# Mutating an antibody Fv against an antitoxin

The target was an antitoxin: MSEAEDRIVVNPKVMGGKPIIKGTRIPVYFILELLSNGWSIDDILREYPHLSREDVLAAIKYAAKVLREKVIVKA

The starting Fv, with VH and VL each numbered sequentially: VH: QVQLVQSGAEVKKPGASVKVSCKASGYDLIFFAINWMRQAPGQGLEWMGWIHHIMESEKYADKFQGRVTFTLDTSISTAYMELSRLRSDDTAVYYCARALHLDVAGHGYWGQGTLVTVSS VL: DVVMTQSPLSLPVTLGQPASISCRSSQSLLDDFGNTWLHWYLQKPGQSPQLLIYKVPNRFSGVPDRFSGSGSGTDFTLKISRVEAEDVGVYYCMQNFEDPSTFGQGTKLEIK

The predicted pose of the binder on its target:
């Protein structure tokens, strides 16, 4: 079962339709911005105490899935 | 060691503008909204709005829409609030603040305040 | 806008005695995840506000355990079990469940 897909939602009326963590207004891209700036998963969970590790991993998995599908035809 | 340090007190005439700075240290300014509040002498606290760098968003309380502008200079970790067309009832201490955590919009860290006096 | 109403507005208290401050919101501050977006601040004379309680009932780090926050939906209480001289100042409740963030009128606590 893909729990990552259950944890990430797209709502056109929230954040301009950007993918968010379900039940929040936190964009997937913002999680990636934190990680790219050297934040650990534990650092993120400290700042978002209601998120689970699975929520953060789902954001990463979602981004990986999008990137895999986007580059198939042209490299 | 999150700190917000604001610029010094200002005295202005009605019709002028004021620009208050808020220098952030102990964290990277781009990840958190900066909220602005004010407090007239002897009065309570009033929210003016917020600005968030990464989310490329700002919100202004309706009362201040059209008169207030928030900006950020991320290269020097500084937020600015500019209030134009000043009136005597804009005399207040102006505060910047940051949330305690990203998930907590409560204002955990406050600047020391900047007194702006508007007198004719 | 969410209206925040505090009572009392003036609270003279005997040193060492308990104190209680009430705050009421015009709508529920409870979100779908069980968070209550109600916060308490103390503004000591001449200082900026300082956080005491965030998302009731959570006490901010370094705040003495004689401070406690409680409440349901729209009715909230800040309690000080034994008032000390350093507790003098103006107490504010604040909501940020929705914009604009709004504050109560303030409760001035004094030692009588």
């Amino acid at each position: 079962m893909s729990e990552a897909e259950d944890r990430i939602v797209v709502n056109p009326k929230v954040m301009g339709g950007k993918p968010i963590i379900k039940g929040t207004r936190i964009p997937v891209y913002f999680i990636l911005e934190l990680l790219s700036n050297g934040w650990s998963i534990d650092d993120i969970l400290r700042e978002y105490p209601h998120l689970s590790r699975e929520d953060v991993l789902a954001a990463i998995k979602y981004a990986a899935k999008v990137l895999r599908e986007k580059v198939i035809v042209k490299a | 060691q999150v700190q917000l340090v604001q610029s010094g007190a200002e005295v202005k005439k009605p019709g002028a503008s004021v620009k208050v700075s808020c220098k952030a240290s102990g964290y990277d300014l781009i990840f958190f909204a900066i909220n602005w509040m004010r407090q007239a002498p002897g009065q309570g606290l009033e929210w003016m709005g917020w600005i968030h760098h990464i989310m490329e968003s700002e919100k202004y309380a309706d009362k201040f829409q059209g008169r207030v502008t928030f900006t950020l200079d991320t290269s020097i970790s500084t937020a600015y609030m500019e209030l134009s067309r000043l009136r005597s009832d804009d005399t207040a201490v102006y505060y910047c603040a940051r949330a305690l955590h990203l998930d907590v919009a409560g204002h955990g860290y406050w600047g020391q305040g900047t007194l702006v006096t508007v007198s004719s | 806008d969410v209206v925040m109403t505090q009572s009392p507005l003036s609270l003279p208290v005997t040193l060492g005695q308990p104190a209680s401050i009430s705050c009421r919101s015009s709508q529920s501050l409870l979100d779908d995840f069980g968070n209550t977006w109600l916060h308490w601040y103390l503004q000591k004379p001449g200082q900026s506000p300082q956080l005491l309680i965030y998302k009731v009932p959570n006490r901010f780090s370094g705040v003495p355990d004689r401070f406690s926050g409680s409440g349901s939906g729209t009715d909230f209480t800040l309690k000080i079990s034994r008032v000390e001289a350093e507790d003098v100042g103006v107490y504010y409740c604040m909501q940020n469940f929705e914009d604009p963030s709004t504050f109560g009128q303030g409760t001035k606590l004094e030692i009588k």

All structures and outcomes here came from a structure prediction model, not from measurement, and real binding may differ.

## 1. VH Ile54Tyr/Leu100His/Leu102Phe

The calculation disfavored VH Ile54Tyr/Leu100His/Leu102Phe relative to the starting Fv, which remained the parent sequence. In the parent, VH Ile54 lay against target Phe30 and Glu33, while VH Leu100 made no stable contact. VH Leu102 met target Phe30, Trp39, Glu47 and Tyr48, and its backbone hydrogen-bonded to Glu47. The mutant could not be placed reliably, so no single mutation could be blamed.

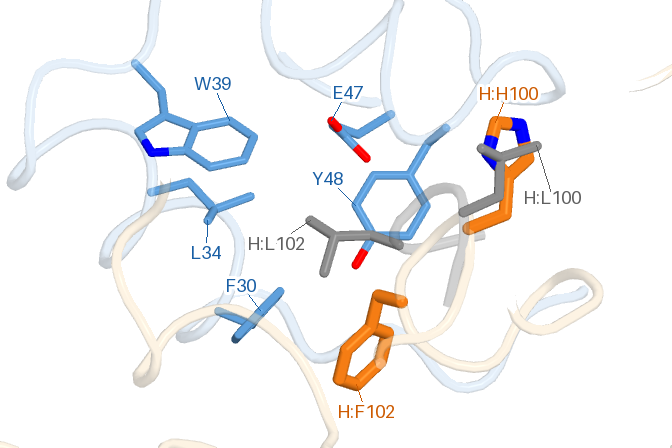
VH Leu102Phe and Leu100His overlaid on the parent pose, with old side chains gray, new ones orange, and target Phe30, Trp39, Glu47 and Tyr48 blue. Each close-up shows one of several predicted models, with close polar atoms joined by dashes; only those that persist from model to model count as bonds in the text.

## 2. VH Ile54Tyr/Met55Leu/Leu102Phe

VH Ile54Tyr/Met55Leu/Leu102Phe was also disfavored. VH Met55, in CDR-H2, had rested on target Pro27, but the mutant's contacts were uncertain. The first two mutants shared two aromatic substitutions, though neither was tested alone.

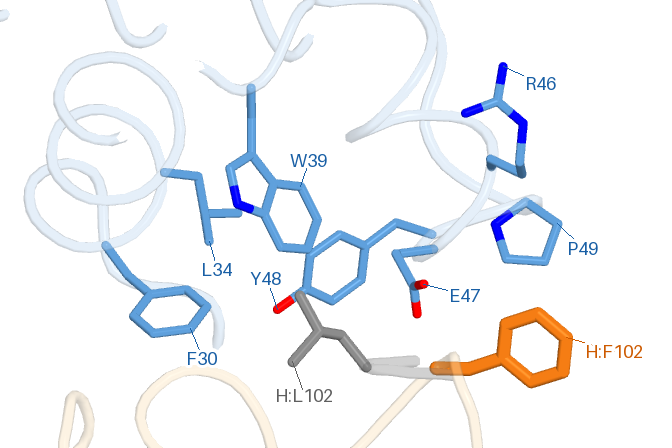
VH Leu102Phe overlaid on the parent pose near target Phe30, Trp39, Glu47 and Tyr48.

## 3. VH Phe31Ser/His101Trp with VL Phe33His

Combining VH Phe31Ser/His101Trp with VL Phe33His was strongly disfavored, and no dependable pose emerged. VH Phe31 had covered target Leu34, Asn37 and Trp39, VH His101 had grazed target Glu47, and VL Phe33 had lain on target Gly23. Exchanging two phenyl rings for more polar groups may have sacrificed hydrophobic packing.

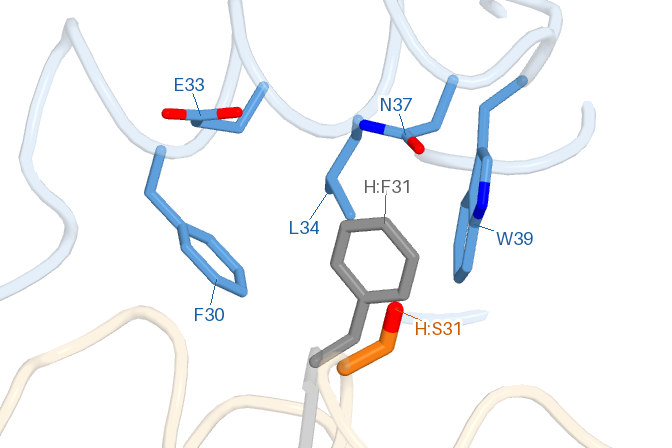
VH Phe31Ser overlaid on the parent pose near target Leu34, Asn37 and Trp39.

## 4. VH Ile54His/Leu102Phe with VL Phe33Tyr

The calculation disfavored VH Ile54His/Leu102Phe with VL Phe33Tyr. Both VH positions had touched Phe30 on a target helix, and the VL position had touched Gly23 in a target loop. The mutant's placement was too uncertain to explain the result.

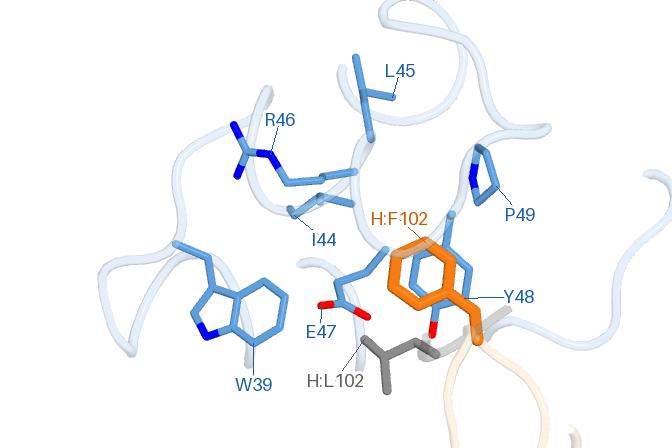
VH Leu102Phe overlaid on the parent pose near target Trp39, Glu47, Tyr48 and Pro49.

## 5. VH Met55Phe/Leu100Tyr with VL Lys55Tyr

VH Met55Phe/Leu100Tyr with VL Lys55Tyr was neither favored nor disfavored, and the parent sequence stayed. VH Phe55 kept methionine's contact with target Pro27 and added Met15, Tyr29 and Phe30. However, VH His52 lost its own contact with Phe30, perhaps offsetting the gain. VH Tyr100 only brushed target Glu47, and VL position 55 had no consistent partner before or after.

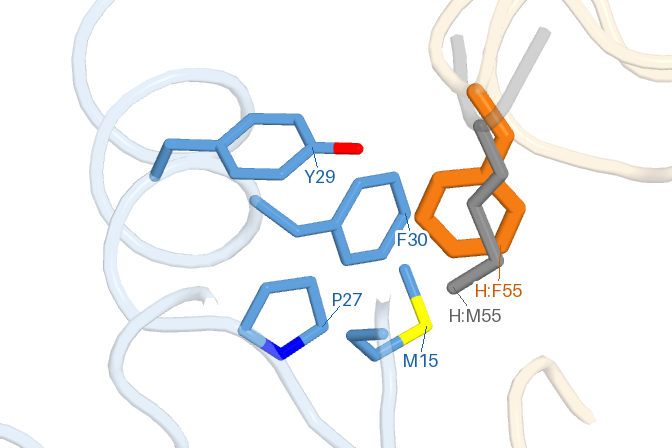
VH Met55Phe with target Met15, Pro27, Tyr29 and Phe30.

## 6. VH Met55Gly/Leu102Arg with VL Lys55Arg

The mutant carrying VH Met55Gly/Leu102Arg and VL Lys55Arg was heavily disfavored. Glycine removed the side chain that had met target Pro27, and VH Arg102 put a charge where leucine had sat among aromatic rings. Burying a charge is costly, although without a reliable pose this explanation remained an inference.

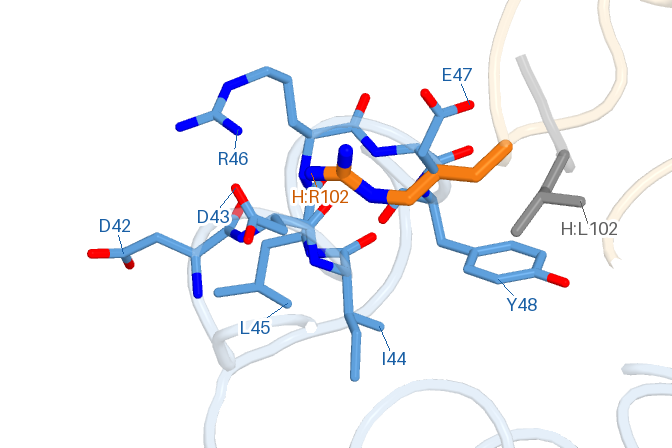
VH Leu102Arg overlaid on the parent pose near target Asp42 through Tyr48.

## 7. VH His52Phe/Leu102Phe with VL Trp37Tyr

VH His52Phe/Leu102Phe with VL Trp37Tyr was strongly favored by the calculation and became the parent sequence. The pose shifted. In CDR-H3, VH Phe102 kept leucine's contacts with target Phe30 and Tyr48 but traded Trp39 and Glu47 for Met15, Arg25, Ile26 and Pro27, and its backbone now hydrogen-bonded to Tyr48. VH Phe52 met target Phe30 as histidine had. VL Tyr37, in the framework, lay against target Arg25, whereas tryptophan had made no lasting contact.

The largely nonpolar patch plausibly suited a phenyl ring. Yet VH Leu102Phe had also appeared in three disfavored mutants, so any benefit probably depended on the accompanying mutations and the new pose.

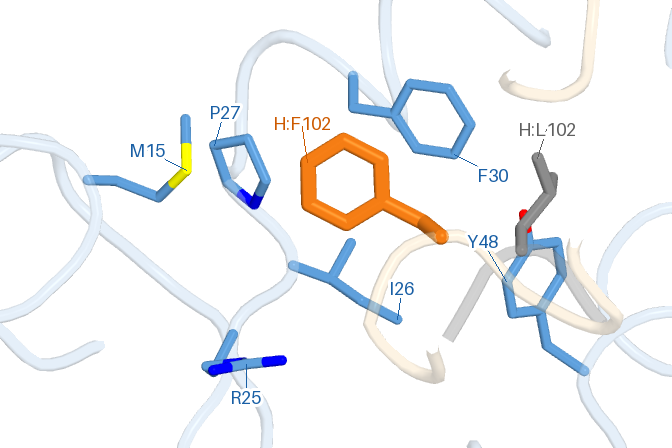
VH Leu102Phe with target Met15, Arg25, Ile26, Pro27, Phe30 and Tyr48, the old binder overlaid on the new pose.

## 8. VH Leu100Ile with VL Phe33Met/Tyr37Gly

Against the new parent sequence, VH Leu100Ile with VL Phe33Met/Tyr37Gly was strongly disfavored. VH Leu100 had skimmed target Glu47, and VL Phe33 had covered target Lys22 and Gly23. The new contacts were unresolved, but losing the VL Tyr37 ring beside target Arg25 may have mattered.

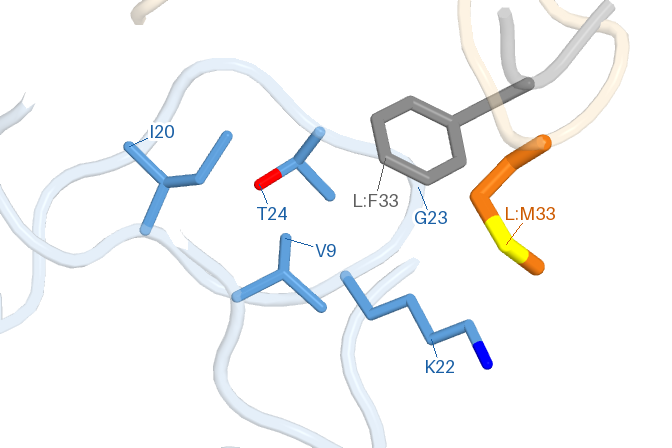
VL Phe33Met with target Ile20, Lys22, Gly23 and Thr24.

## 9. VH Leu100Phe with VL Phe33Leu/Asn35Trp

The calculation sharply disfavored VH Leu100Phe with VL Phe33Leu/Asn35Trp. VL Leu33 only grazed target Ile20, Gly23 and Thr24, while VL Trp35 leaned on Gly23 and retained asparagine's hydrogen bond to its backbone. VH Phe100 reached target Tyr48, but VH Phe102 lost both packing and hydrogen bonding there, and VL Asn96 lost its backbone bond to target Arg25. These losses apparently outweighed the additions.

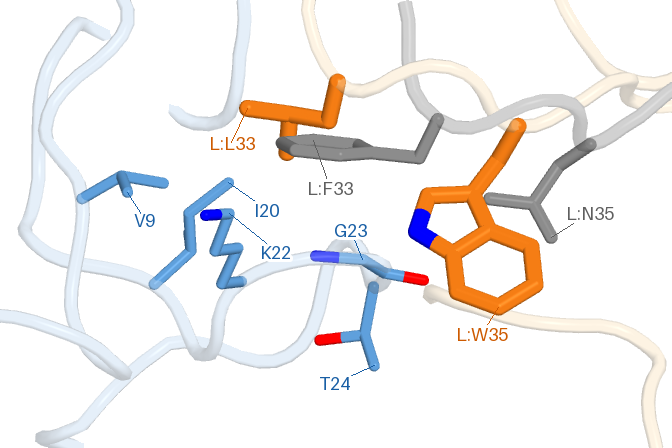
VL Phe33Leu/Asn35Trp with target Ile20, Lys22, Gly23 and Thr24.

## 10. VH Phe32Arg/Asp103Tyr with VL Phe97Tyr

VH Phe32Arg/Asp103Tyr with VL Phe97Tyr came out disfavored. Where VH Phe32 had touched target Glu47, arginine formed a salt bridge and also hydrogen-bonded to Tyr48. VL Tyr97 preserved a backbone bond to target Arg25. However, VH Tyr103 met target Met15, giving up aspartate's packing against Arg25 and Ile26 and its bond to the Arg25 backbone. VH Phe102 also parted from target Met15 and Tyr48. The salt bridge seemingly could not compensate for this disruption of CDR-H3.

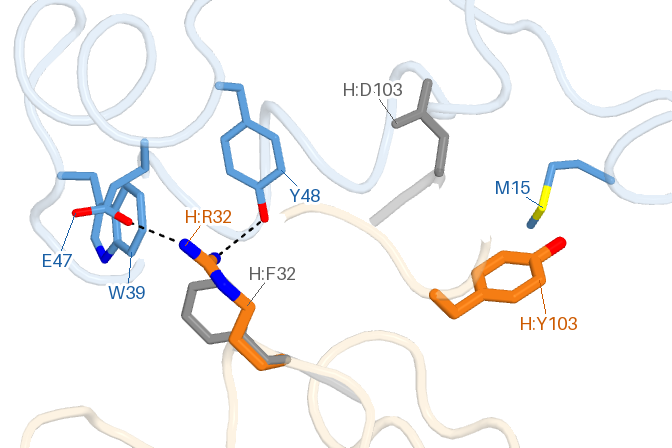
VH Phe32Arg/Asp103Tyr with target Met15, Trp39, Glu47 and Tyr48, the old binder overlaid on the new pose.

## 11. VH Ile54Lys/Phe102Leu/Asp103Trp

VH Ile54Lys/Phe102Leu/Asp103Trp was disfavored by a wide margin and had no trustworthy pose. Lysine brought charge to a position beside target Phe30 and Glu33, leucine shrank the central hydrophobic side chain, and tryptophan removed the carboxylate near target Arg25. Any of these could have contributed.

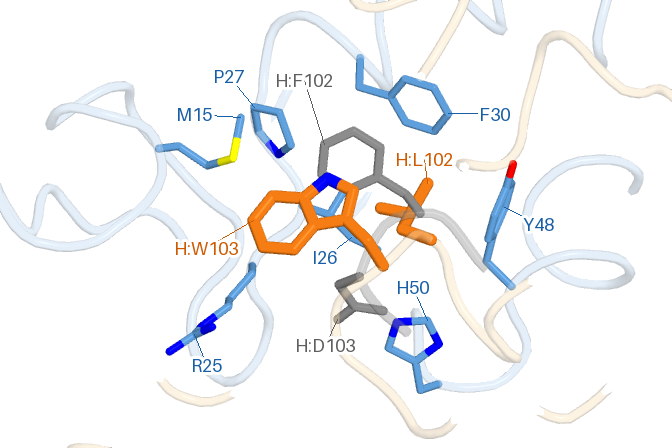
VH Phe102Leu/Asp103Trp with target Met15, Arg25, Ile26, Phe30 and Tyr48.

## 12. VH Ile34Leu/Met55Leu with VL Asn96Asp

The calculation was essentially indifferent to VH Ile34Leu/Met55Leu with VL Asn96Asp, and these mutations were not kept. VH position 34 still lacked a stable contact, and VH Leu55 kept methionine's contact with target Tyr29 but lost Phe30. VL Asp96 retained its backbone bond to target Arg25 and added a salt bridge. Despite that charge pairing, no net gain was predicted.

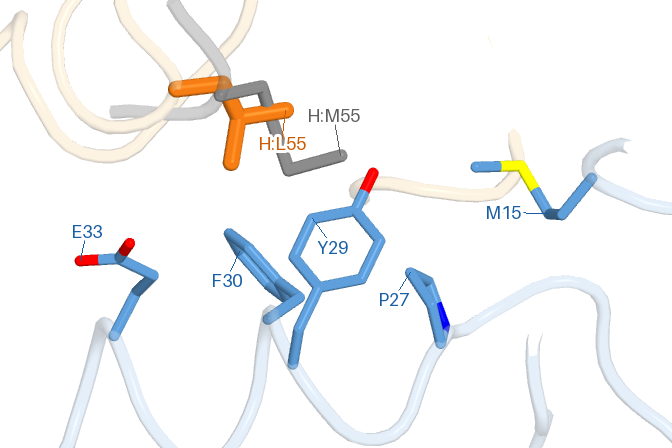
VH Met55Leu with target Pro27, Tyr29 and Phe30.

## 13. VH His101Tyr/Asp103Gln with VL Phe33Thr

Introducing VH His101Tyr/Asp103Gln with VL Phe33Thr was strongly disfavored. VH Tyr101 lay against target Tyr48 and His50 but lacked histidine's hydrogen bond to the Glu47 backbone. VH Gln103 disengaged from target Arg25 and Ile26, and VL Thr33 kept target Gly23 but lost Lys22. As in mutant 9, VH Phe102 lost target Tyr48 and VL Asn96 lost its bond to Arg25, suggesting that the damage spread beyond the mutated sites.

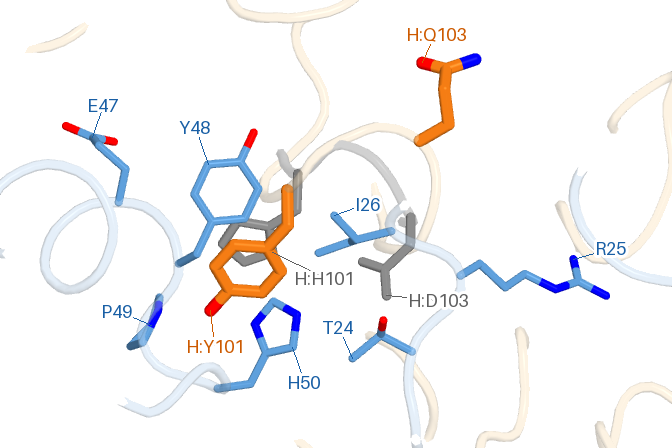
VH His101Tyr/Asp103Gln with target Arg25, Ile26, Glu47, Tyr48 and His50.

## 14. VH Ile54Arg with VL Asn35Thr/Tyr37Glu

The calculation heavily disfavored VH Ile54Arg with VL Asn35Thr/Tyr37Glu. The charges looked complementary, since VH Ile54 had touched target Glu33 and VL Tyr37 had touched target Arg25, yet no credible pose resulted. Packing may have mattered more than charge at these sites, or threonine may have broken the VL Asn35 bond to target Gly23.

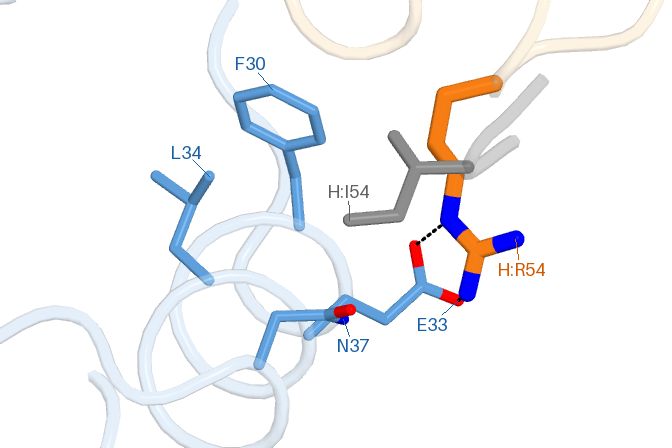
VH Ile54Arg with target Phe30, Glu33, Leu34 and Asn37.

## 15. VH Phe102Val with VL Asn35Asp/Tyr37His

VH Phe102Val with VL Asn35Asp/Tyr37His was likewise strongly disfavored, and its placement was uncertain. Valine was probably too small to span the patch from target Met15 to Tyr48. In VL, aspartate lacked asparagine's hydrogen-bond donor near target Gly23, and histidine offered target Arg25 a smaller ring.

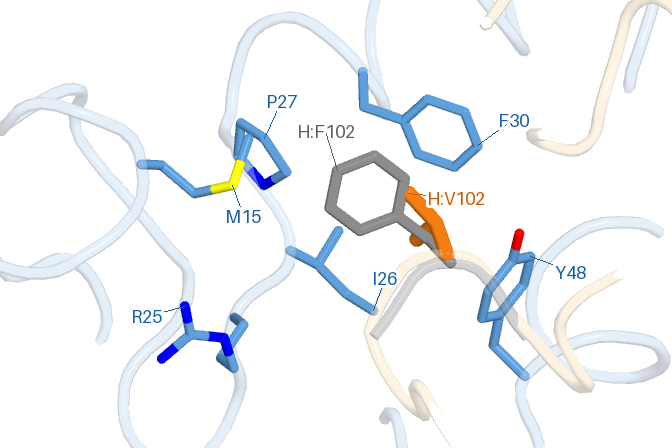
VH Phe102Val with target Met15, Ile26, Pro27, Phe30 and Tyr48.

## 16. VH Ile54Tyr/Leu100His/Val104Pro

The calculation favored VH Ile54Tyr/Leu100His/Val104Pro, which became the parent sequence. VH Tyr54 kept isoleucine's contacts with target Phe30 and Glu33 and added Tyr29. Where leucine had only brushed target Glu47, VH His100 hydrogen-bonded to its backbone and side chain and rested on Tyr48. VH position 104 made no stable contact as either residue. VH Phe31 and Phe32 gained packing, while VH Met55 and His101 lost some.

Broader helix coverage and the new hydrogen bonds may explain the gain, and proline may have stiffened the loop. VH Ile54Tyr/Leu100His had also been part of disfavored mutant 1, again suggesting that context mattered.

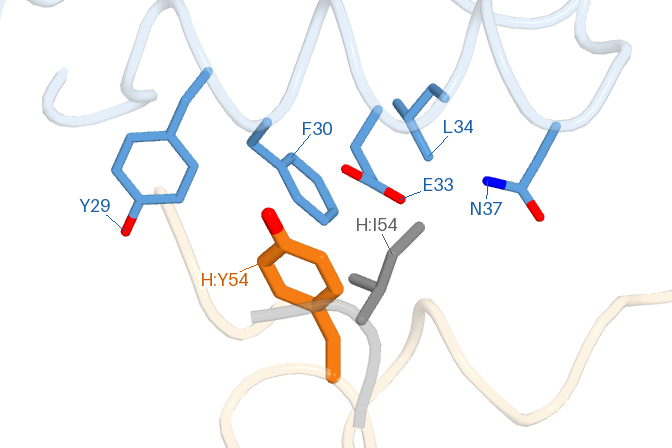
VH Ile54Tyr with target Tyr29, Phe30 and Glu33.

## What the predictions favored

The best design carried VH His52Phe/Ile54Tyr/Leu100His/Leu102Phe/Val104Pro and VL Trp37Tyr. It was strongly favored over the start, and its interface was predicted with moderate confidence.

Its sequence: VH: QVQLVQSGAEVKKPGASVKVSCKASGYDLIFFAINWMRQAPGQGLEWMGWIFHYMESEKYADKFQGRVTFTLDTSISTAYMELSRLRSDDTAVYYCARAHHFDPAGHGYWGQGTLVTVSS VL: DVVMTQSPLSLPVTLGQPASISCRSSQSLLDDFGNTYLHWYLQKPGQSPQLLIYKVPNRFSGVPDRFSGSGSGTDFTLKISRVEAEDVGVYYCMQNFEDPSTFGQGTKLEIK

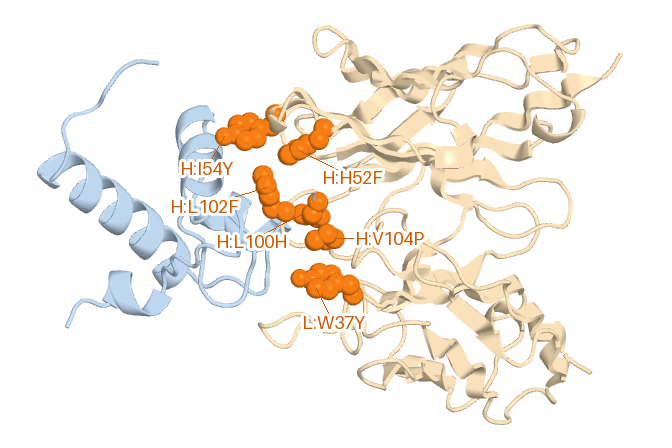
The final complex, with the target pale blue, the binder pale orange and side chains differing from the start as orange spheres.

The predictions favored aromatic side chains around target Phe30: VH Phe31, Phe52 and Tyr54 against the helix, and VH Phe102 extending to target Met15, Ile26 and Pro27. Target Glu47 took polar partners, with hydrogen bonds from VH His100 and a salt bridge from VH Arg98, while VH Phe32 covered it and Trp39. The small, acidic VH Asp103 met target Ile26 and hydrogen-bonded to His50. In VL, the preference was for aromatic Phe33 and hydrogen-bonding Asn35 at target Gly23, and for keeping Tyr37.

Because mutations always came in groups, the cautions are tentative. The predictions argued against smaller or charged residues at VH 102, positive charge at VH 54, and replacing VH Phe31 or Asp103, or VL Phe33, Asn35 or Tyr37. They favored keeping the aromatic packing and its bordering hydrogen bonds over trading them for new salt bridges.